The target was an MmcQ/YjbR family DNA-binding protein from Carnobacterium.

Target sequence: MNIASRQAFLTAEGKKLAGAKVALKEEWGSMAFTVGDKLYALMGENKDGKEIITVKGLPEDNERLREDFHSVTYGYYMNKTHWISIDLSTTELEDGHILVLLKKSYHLIVEKLPKKIQKELQNTKEMN

Starting nanobody, numbered sequentially rather than by an antibody scheme: EVQLVESGGGLVQAGGSLRLSCVASGINIADTMLAWYRQPPGNERDWVATITPGKTGYADSVKGRFTVSRDNAKNTLYLQMNSLEPEDTATYYCWDVEDQIWGQGTLVTVSS

Co-folded model of the target and the binder:
Amino acid sequence: MNIASRQAFLTAEGKKLAGAKVALKEEWGSMAFTVGDKLYALMGENKDGKEIITVKGLPEDNERLREDFHSVTYGYYMNKTHWISIDLSTTELEDGHILVLLKKSYHLIVEKLPKKIQKELQNTKEMN
Amino acid sequence: EVQLVESGGGLVQAGGSLRLSCVASGINIADTMLAWYRQPPGNERDWVATITPGKTGYADSVKGRFTVSRDNAKNTLYLQMNSLEPEDTATYYCWDVEDQIWGQGTLVTVSS
């Protein structure tokens, strides 16, 4: 797998989600995926130089993913219960699976936004 | 519920020092990225410093003068500010990357 191509894919797909922004945060050294000014993913290098994407998930799902996949670890820089990091060099998870996890993170964040914001995002008809 | 409470601001003479504190509740600061930002009067918030479990980063305007640190046992983030300049006058906020939340801020005024 080409990590750069995977990063480009996730960036492009992340931008397509309603109200989503994907931008480099130089002060963090990471690509930030936000909706409603809340982070739903963070993509960049960990302390070991591995390219990762960190996403939010349900605690039970996160635990299962870490048990099932060597490429899935505790969320870097984040709460270890609610976030996981996926090594983007993985051959254990396909791009489609990583995208499903990215979209799940987006939806978990959106449901915590103010109801007014949620209604505005629904009017774009890109929330699933 | 996550809360961040800043303290330690005040009036200080140019060249002086001040230490800000940010007490966190509802999160474990040992494992997260935390930051200090500041908002000068009439201006937007500017990044000041970031601390992660493994490293720190600083804005060019504060390098060598400001030090960010944490006390995990007290769940508290610190900003040590030395050699203060009038341009450092601002409301200082701590910030939590995970929840994208701010504290209420603490005002620092540096007089010439």
């Amino acid at each position: 797998m080409n990590i750069a191509s995977r990063q480009a894919f996730l960036t492009a797909e992340g931008k397509k989600l309603a109200g989503a922004k994907v931008a480099l945060k130089e002060e963090w050294g990471s690509m930030a995926f936000t909706v409603g000014d809340k982070l739903y993913a963070l993509m960049g290098e960990n302390k070991d130089g591995k390219e990762i994407i960190t996403v939010k998930g349900l605690p039970e799902d996160n635990e299962r993913l870490r048990e099932d996949f060597h490429s899935v670890t505790y969320g870097y820089y984040m709460n270890k219960t609610h976030w996981i990091s996926i090594d983007l060099s993985t051959t254990e998870l396909e791009d489609g699976h990583i995208l499903v996890l990215l979209k799940k993170s987006y939806h978990l964040i959106v449901e915590k936004l103010p109801k007014k914001i949620q209604k505005e995002l629904q009017n774009t008809k890109e929330m699933n | 519920e996550v809360q961040l409470v800043e303290s330690g601001g005040g009036l200080v003479q140019a060249g002086g020092s001040l230490r800000l504190s940010c007490v966190a509740s509802g999160i474990n600061i040992a494992d997260t990225m935390l930051a200090w930002y500041r908002q000068p009067p009439g201006n937007e918030r500017d990044w000041v410093a970031t601390i992660t479990p493994g490293k720190t980063g600083y804005a060019d305007s504060v390098k060598g003068r400001f030090t960010v640190s944490r006390d995990n046992a007290k769940n508290t983030l610190y900003l040590q500010m030395n050699s203060l300049e009038p341009e450092d006058t601002a409301t200082y906020y701590c910030w939590d990357v995970e929840d994208q939340i701010w504290g209420q801020g603490t005002l620092v005024t540096v007089s010439s």

Every structure and binding effect described here was predicted by computation, not measured.

## Round 1: CDR3

Assuming the binder acquired V97->S and D99->M, the complex was predicted to be less stable. V97 had rested against the target's W28 and M78, while the backbone of D99 hydrogen-bonded to target K38. The variant could not be placed reliably. Serine may have offered too little nonpolar surface, although either mutation could have been responsible.

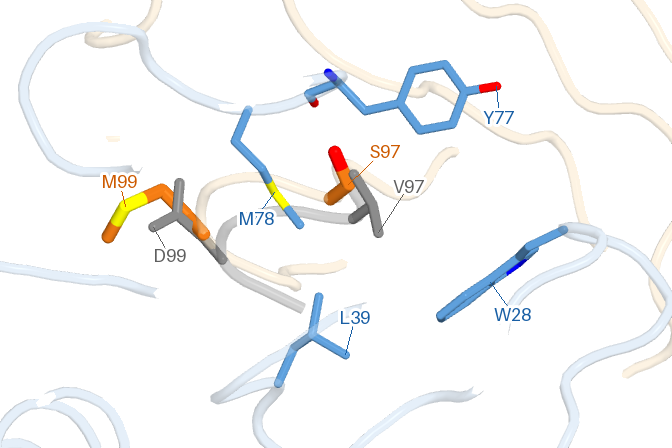
V97->S and D99->M overlaid on the parent's pose near target W28, L39, Y77 and M78, with old side chains gray, new ones orange and target residues blue. In every panel, a dashed line is a polar contact in that particular model; some don't hold up in repeat predictions, and the text doesn't count them.

## Round 2: CDR1 and CDR3

D31->Y and Q100->H were expected to weaken binding. In the parent sequence, D31 lay against the target's K80, and Q100 against its K38 and L39. No dependable binding mode emerged. Removing an acid from beside a lysine plausibly cost some electrostatic attraction.

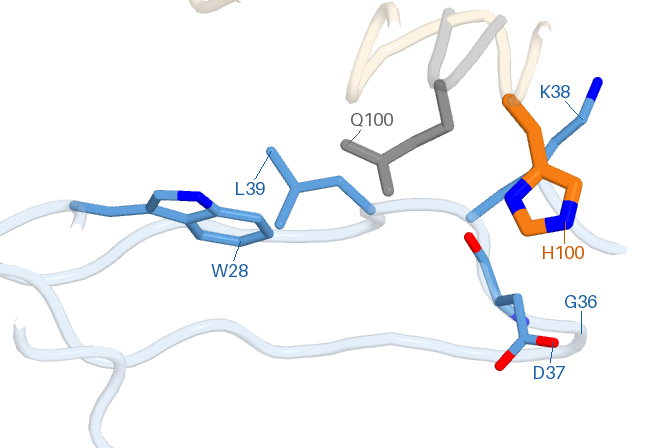
Q100->H with target W28, D37, K38 and L39.

## Round 3: CDR2 and CDR3

G54->D and Q100->W were flagged as raising predicted affinity. G54 had made no lasting contact, whereas D54 packed against the target's Y77 and hydrogen-bonded to it. W100 kept the glutamine's contacts with target K38 and L39 and extended to K25, W28, A32, T34 and D37. A broad indole suits such a surface, since it can cover both nonpolar groups and the aliphatic stems of lysines. Either gain could have mattered, and both mutations entered the parent sequence.

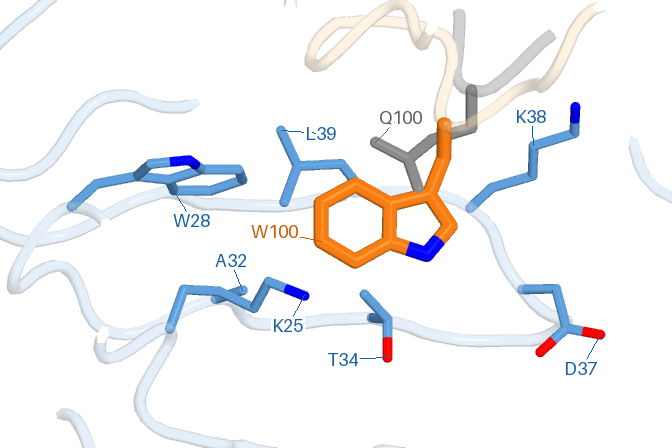
Q100->W with target K25, W28, A32, T34, D37, K38 and L39.

## Round 4: CDR2

As a result of T52->S and D54->E, predicted affinity decreased sharply. Both original residues had packed on the target's Y77 and hydrogen-bonded to it, and the variant's pose was uncertain. Deleting a methyl group and lengthening an acid are modest changes, so recognition of this tyrosine may have depended on precise geometry.

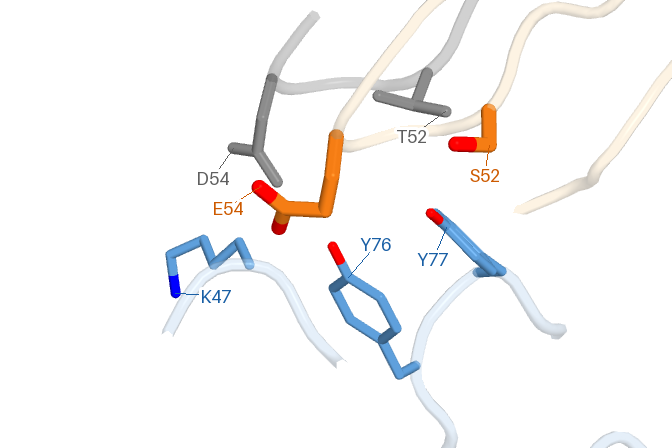
T52->S and D54->E with target K47, Y76 and Y77.

## Round 5: CDR3

With W95->V and E98->I, the computed affinity for the target fell steeply. W95 had leaned on target W28. E98 had touched target M78, N79 and W83, hydrogen-bonding to the N79 backbone and to W83. No reliable complex was obtained, but valine lacks the aromatic face of tryptophan, and an isoleucine side chain cannot form hydrogen bonds.

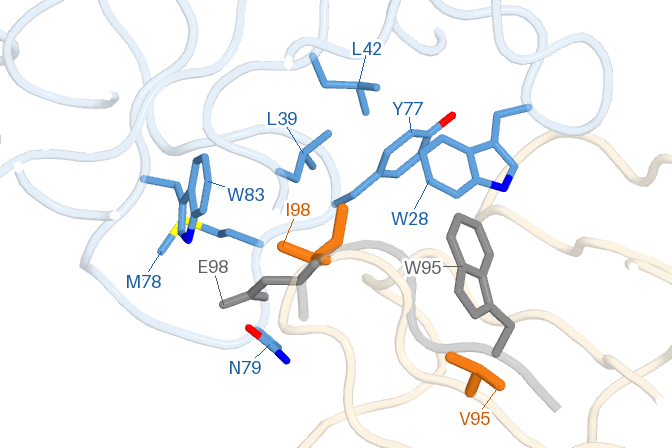
W95->V and E98->I with target W28, M78, N79 and W83.

## Round 6: CDR3

Assuming the binder took on E98->Q and W100->I, the complex was predicted to be far less stable. The variant found no convincing pose. Glutamine retained the shape and some hydrogen-bonding capacity of E98, whereas isoleucine was probably too compact to span the target surface that W100 had covered, including T34, K38 and L39.

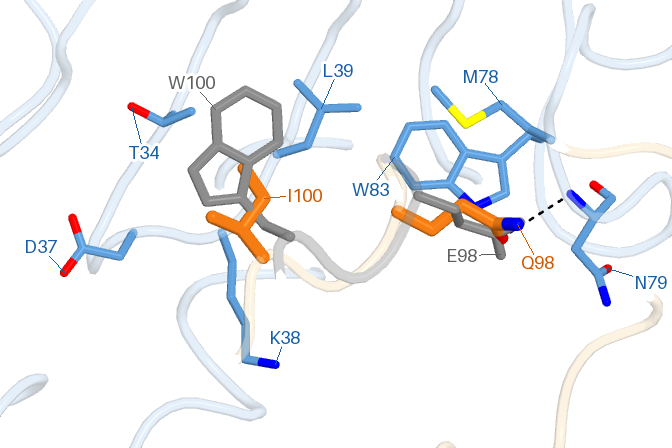
E98->Q and W100->I with target T34, K38, L39, M78, N79 and W83.

## Round 7: CDR1 and CDR2

T32->M and T50->G were expected to reduce binding. Before and after, position 32 only grazed the target's Y77, and position 50 its W28. The differences lay elsewhere: binder D54 lost its hydrogen bond and packing with Y77, V97 shifted from target W28 to M78, and D31 gained contact with target K80. The harm thus appeared indirect, perhaps through altered loop positions.

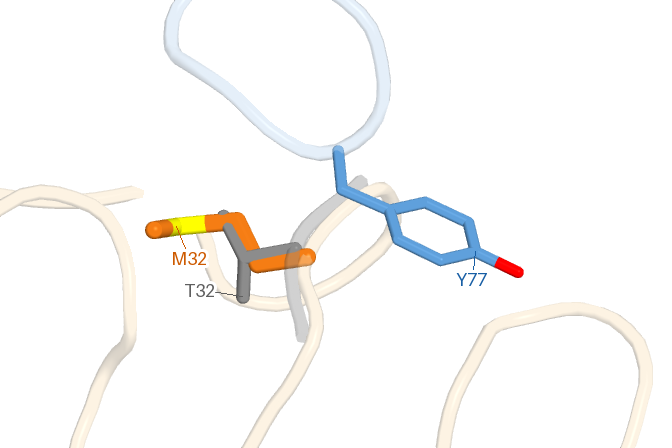
T32->M with target Y77.

## Round 8: CDR3

V97->R and E98->Q registered a rise in predicted affinity. R97 kept the valine's contact with target W28 and also reached L42, as its long, partly aliphatic side chain allowed. Q98 still packed on target M78 and W83 and bonded to the N79 backbone, but lost its packing on N79 and its hydrogen bond to W83. Binder T32 gained contact with M78, while binder M33 stopped packing on target Y77.

Both mutations were carried forward. The presence of Q98 here suggested that W100->I had been the main liability in round 6.

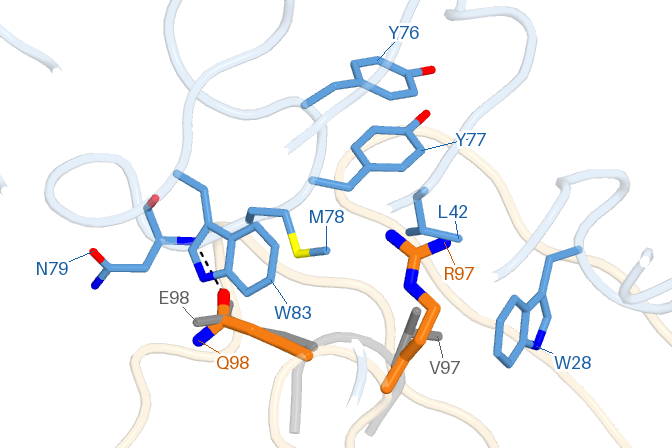
V97->R and E98->Q with target W28, L42, M78, N79 and W83.

## Round 9: CDR2 and CDR3

As a result of K55->R and D99->V, modelled affinity dropped greatly. K55 had only brushed the target's Y77, and D99 had bonded to target K38 through its backbone. With no trustworthy pose, the contacts gave no explanation. Valine could in principle make the same bond, though its branching may have changed the loop's shape.

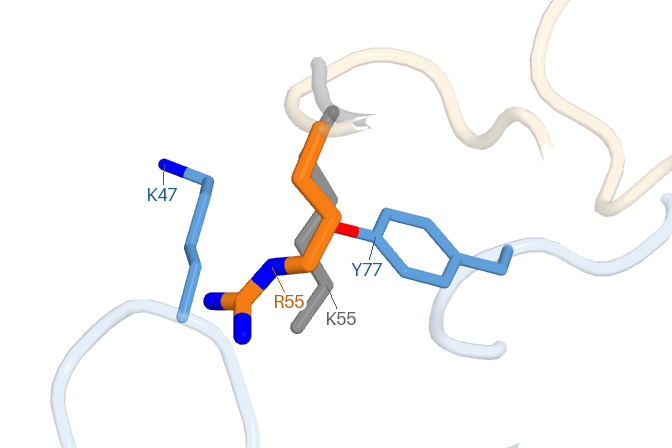
K55->R overlaid on the parent's pose near target K47 and Y77.

## Round 10: CDR1 and CDR2

With D31->I and P53->A, predicted affinity fell a long way. D31 had shared a main-chain hydrogen bond with target M78 and lain against K80, while P53 packed on target Y77. The variant's placement was unresolved. As in round 2, an acid near K80 was lost, and alanine also gave up the rigid ring that met the tyrosine.

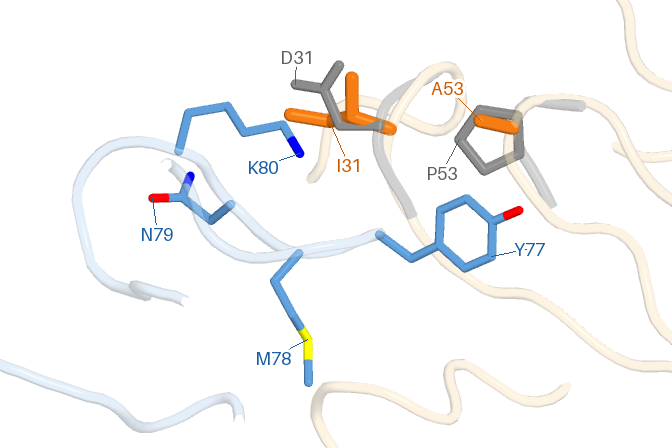
D31->I and P53->A overlaid on the parent's pose near target Y77, M78 and K80.

## Round 11: CDR3

Assuming R97->L and W100->S were introduced, the complex was predicted to be much less stable. L97 kept the contact with target W28 and exchanged L42 for L39 and M78. S100 touched target K38 and formed hydrogen bonds with it and the L39 backbone, but surrendered the tryptophan's packing on W28, T34, D37 and L39. Binder D54 also stopped packing on target Y77. The new polar bonds apparently could not repay the lost surface.

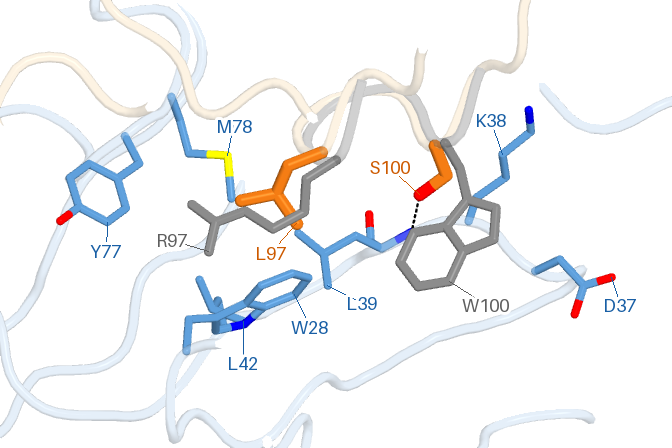
R97->L and W100->S with target W28, K38, L39, L42 and M78.

## Round 12: CDR3

W95->F and R97->Y were expected to weaken binding severely. Both parent residues had packed on the target's W28, with R97 also touching L42, and the variant had no credible pose. A smaller ring at 95 may have covered W28 poorly, or a stiff ring at 97 may have fitted badly where arginine could bend.

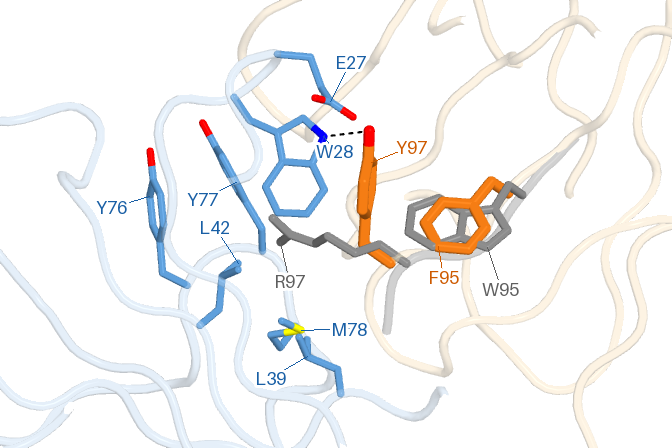
W95->F and R97->Y with target W28, L39, L42 and M78.

## Round 13: CDR1

T32->I and M33->L were marked as improving predicted affinity. I32 packed on the target's M78 as threonine had, with a nonpolar group replacing the hydroxyl, which plausibly suited methionine better. L33 gave up the contact with target W28 and only skimmed Y77, and the binder's framework residue W47 left target E27. The contacts alone therefore did not account for the gain. Both mutations joined the parent sequence.

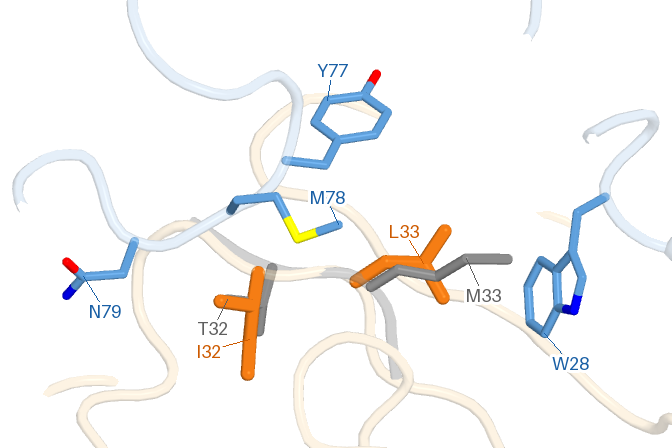
T32->I and M33->L with target W28, Y77 and M78.

## Round 14: CDR1

After N28->D and I32->L, predicted affinity held about level. Binder position 28 made no stable contact in either form, and L32 packed on target M78 just as isoleucine had, although binder D31 lost its main-chain bond to M78. Either aliphatic isomer seemed acceptable at 32. The parent sequence was retained.

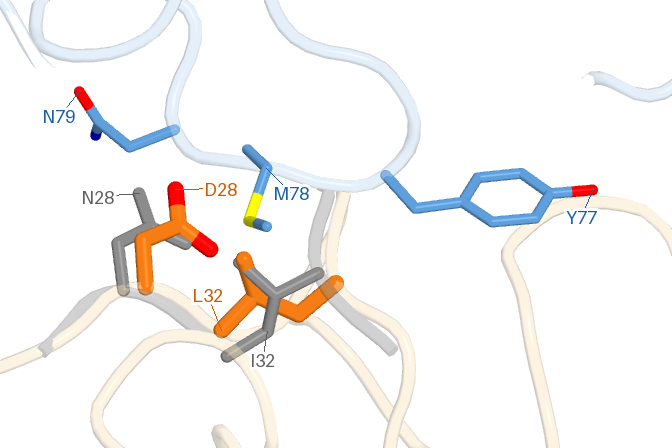
N28->D and I32->L with target Y77, M78 and N79.

## Round 15: CDR2

With T50->Y and T52->Y, computed affinity fell. T50 had made no steady contact, whereas Y50 packed on the target's E27 and W28 and hydrogen-bonded to W28. Y52 still touched target Y77 but lost the threonine's hydrogen bond to it. That small, well-placed hydroxyl may have been worth more than the added contacts.

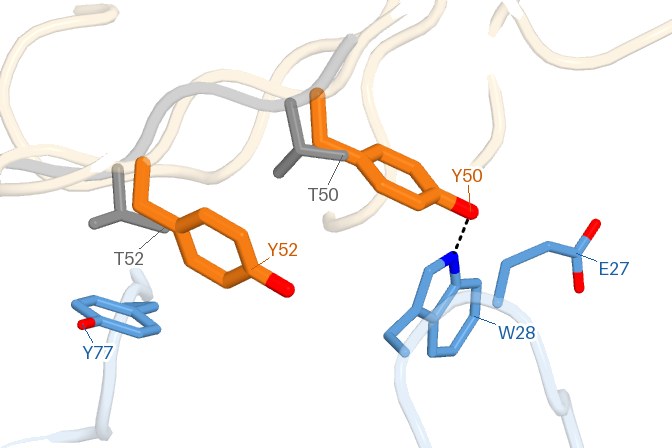
T50->Y and T52->Y with target E27, W28 and Y77.

## Round 16: CDR2

Assuming the binder carried T50->Y and T52->F, the complex was predicted to be less stable. This time Y50 scarcely reached target E27, and F52 packed on target Y77 without a hydrogen bond. Both aromatic replacements of T52 had thus lost the same bond, but since both came with Y50, that mutation could also have been at fault.

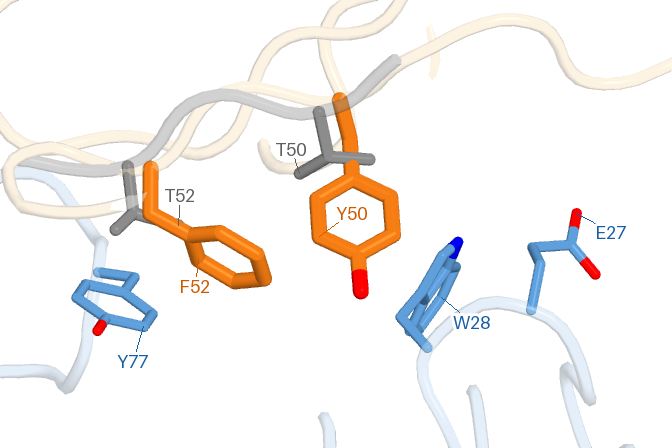
T50->Y and T52->F with target E27, W28 and Y77.

## Round 17: CDR3

R97->K and D99->E were expected to weaken binding greatly. K97 kept the arginine's contact with target L42, added W28 and M78, and hydrogen-bonded to the Y76 backbone. E99 preserved the backbone bond to target K38 and added a salt bridge with it. Binder D31 lost its main-chain bond to M78, but otherwise the contacts left the decline unexplained. A richer set of contacts did not guarantee a better prediction.

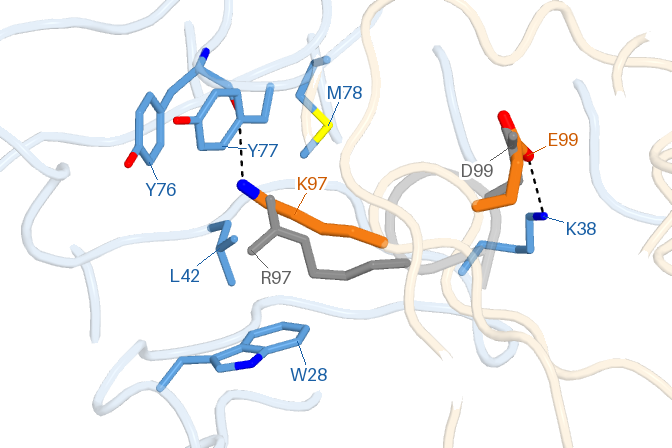
R97->K and D99->E with target W28, K38, L42, Y76 and M78.

## Round 18: CDR2 and CDR3

G57->T and W100->R were flagged for a large drop in predicted affinity. G57 had no regular target contact, while W100 had covered a patch including target K25, A32, T34, K38 and L39. No pose could be assigned with confidence. Arginine would have replaced the indole with a positive charge near those lysines, and losing the glycine may also have constrained the binder's backbone.

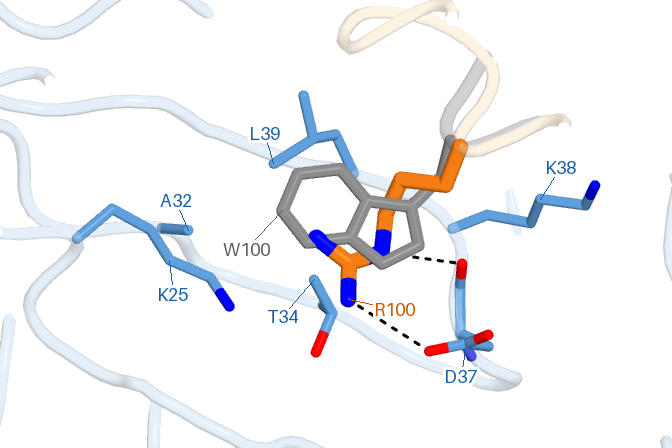
W100->R with target K25, A32, T34, D37, K38 and L39.

## Round 19: CDR1 and CDR2

As a result of L33->T and T52->I, predicted affinity decreased steeply. L33 had made only glancing contact with target Y77, whereas T52 had packed on it and hydrogen-bonded to it. The new pose was uncertain. Isoleucine retained threonine's branching but lacked its hydroxyl, again suggesting a need for that bond, although the effect of L33->T could not be separated.

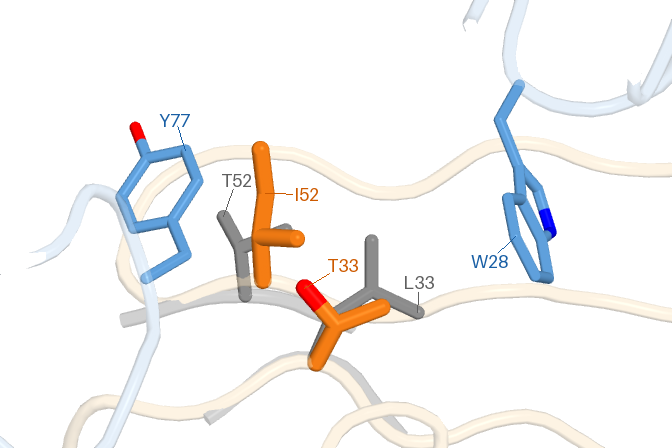
L33->T and T52->I with target W28 and Y77.

## The resulting design

The best design was the parent sequence established in round 13, carrying T32->I, M33->L, G54->D, V97->R, E98->Q and Q100->W. It was predicted to bind far better than the starting nanobody, with a confidently modelled interface.

Final sequence: EVQLVESGGGLVQAGGSLRLSCVASGINIADILLAWYRQPPGNERDWVATITPDKTGYADSVKGRFTVSRDNAKNTLYLQMNSLEPEDTATYYCWDRQDWIWGQGTLVTVSS

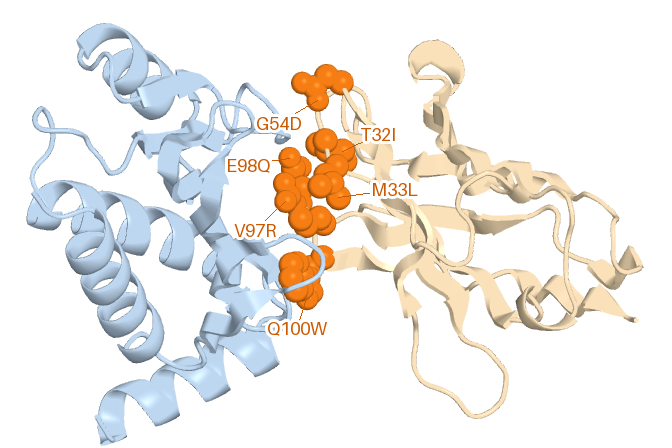
The whole final complex, with the target pale blue, the binder pale orange and side chains that differ from the start as orange spheres.

Because mutations came in pairs, preferences at single positions remained inferences. In CDR3, the predictions favored tryptophan at 100, spread over target K25, A32, T34, D37, K38 and L39; every variant with a smaller or positively charged residue there fared worse. They also favored W95 against target W28, arginine at 97 reaching L42, glutamine at 98 meeting M78, W83 and the N79 backbone, and aspartate at 99, whose backbone bonded to K38.

In CDR2, the preferred arrangement gathered T52, P53 and D54 around the target's Y77, with short polar side chains supplying hydrogen bonds and D54 also forming a salt bridge with target K47. In CDR1, it kept D31 beside target K80 and placed isoleucine or leucine at 32 against M78.

The predictions argued against shrinking either CDR3 tryptophan, replacing T52 or D31, and assuming that similar residues were interchangeable. Variants that lengthened the aspartates at 54 or 99, or exchanged R97 for lysine, were all expected to bind much more weakly.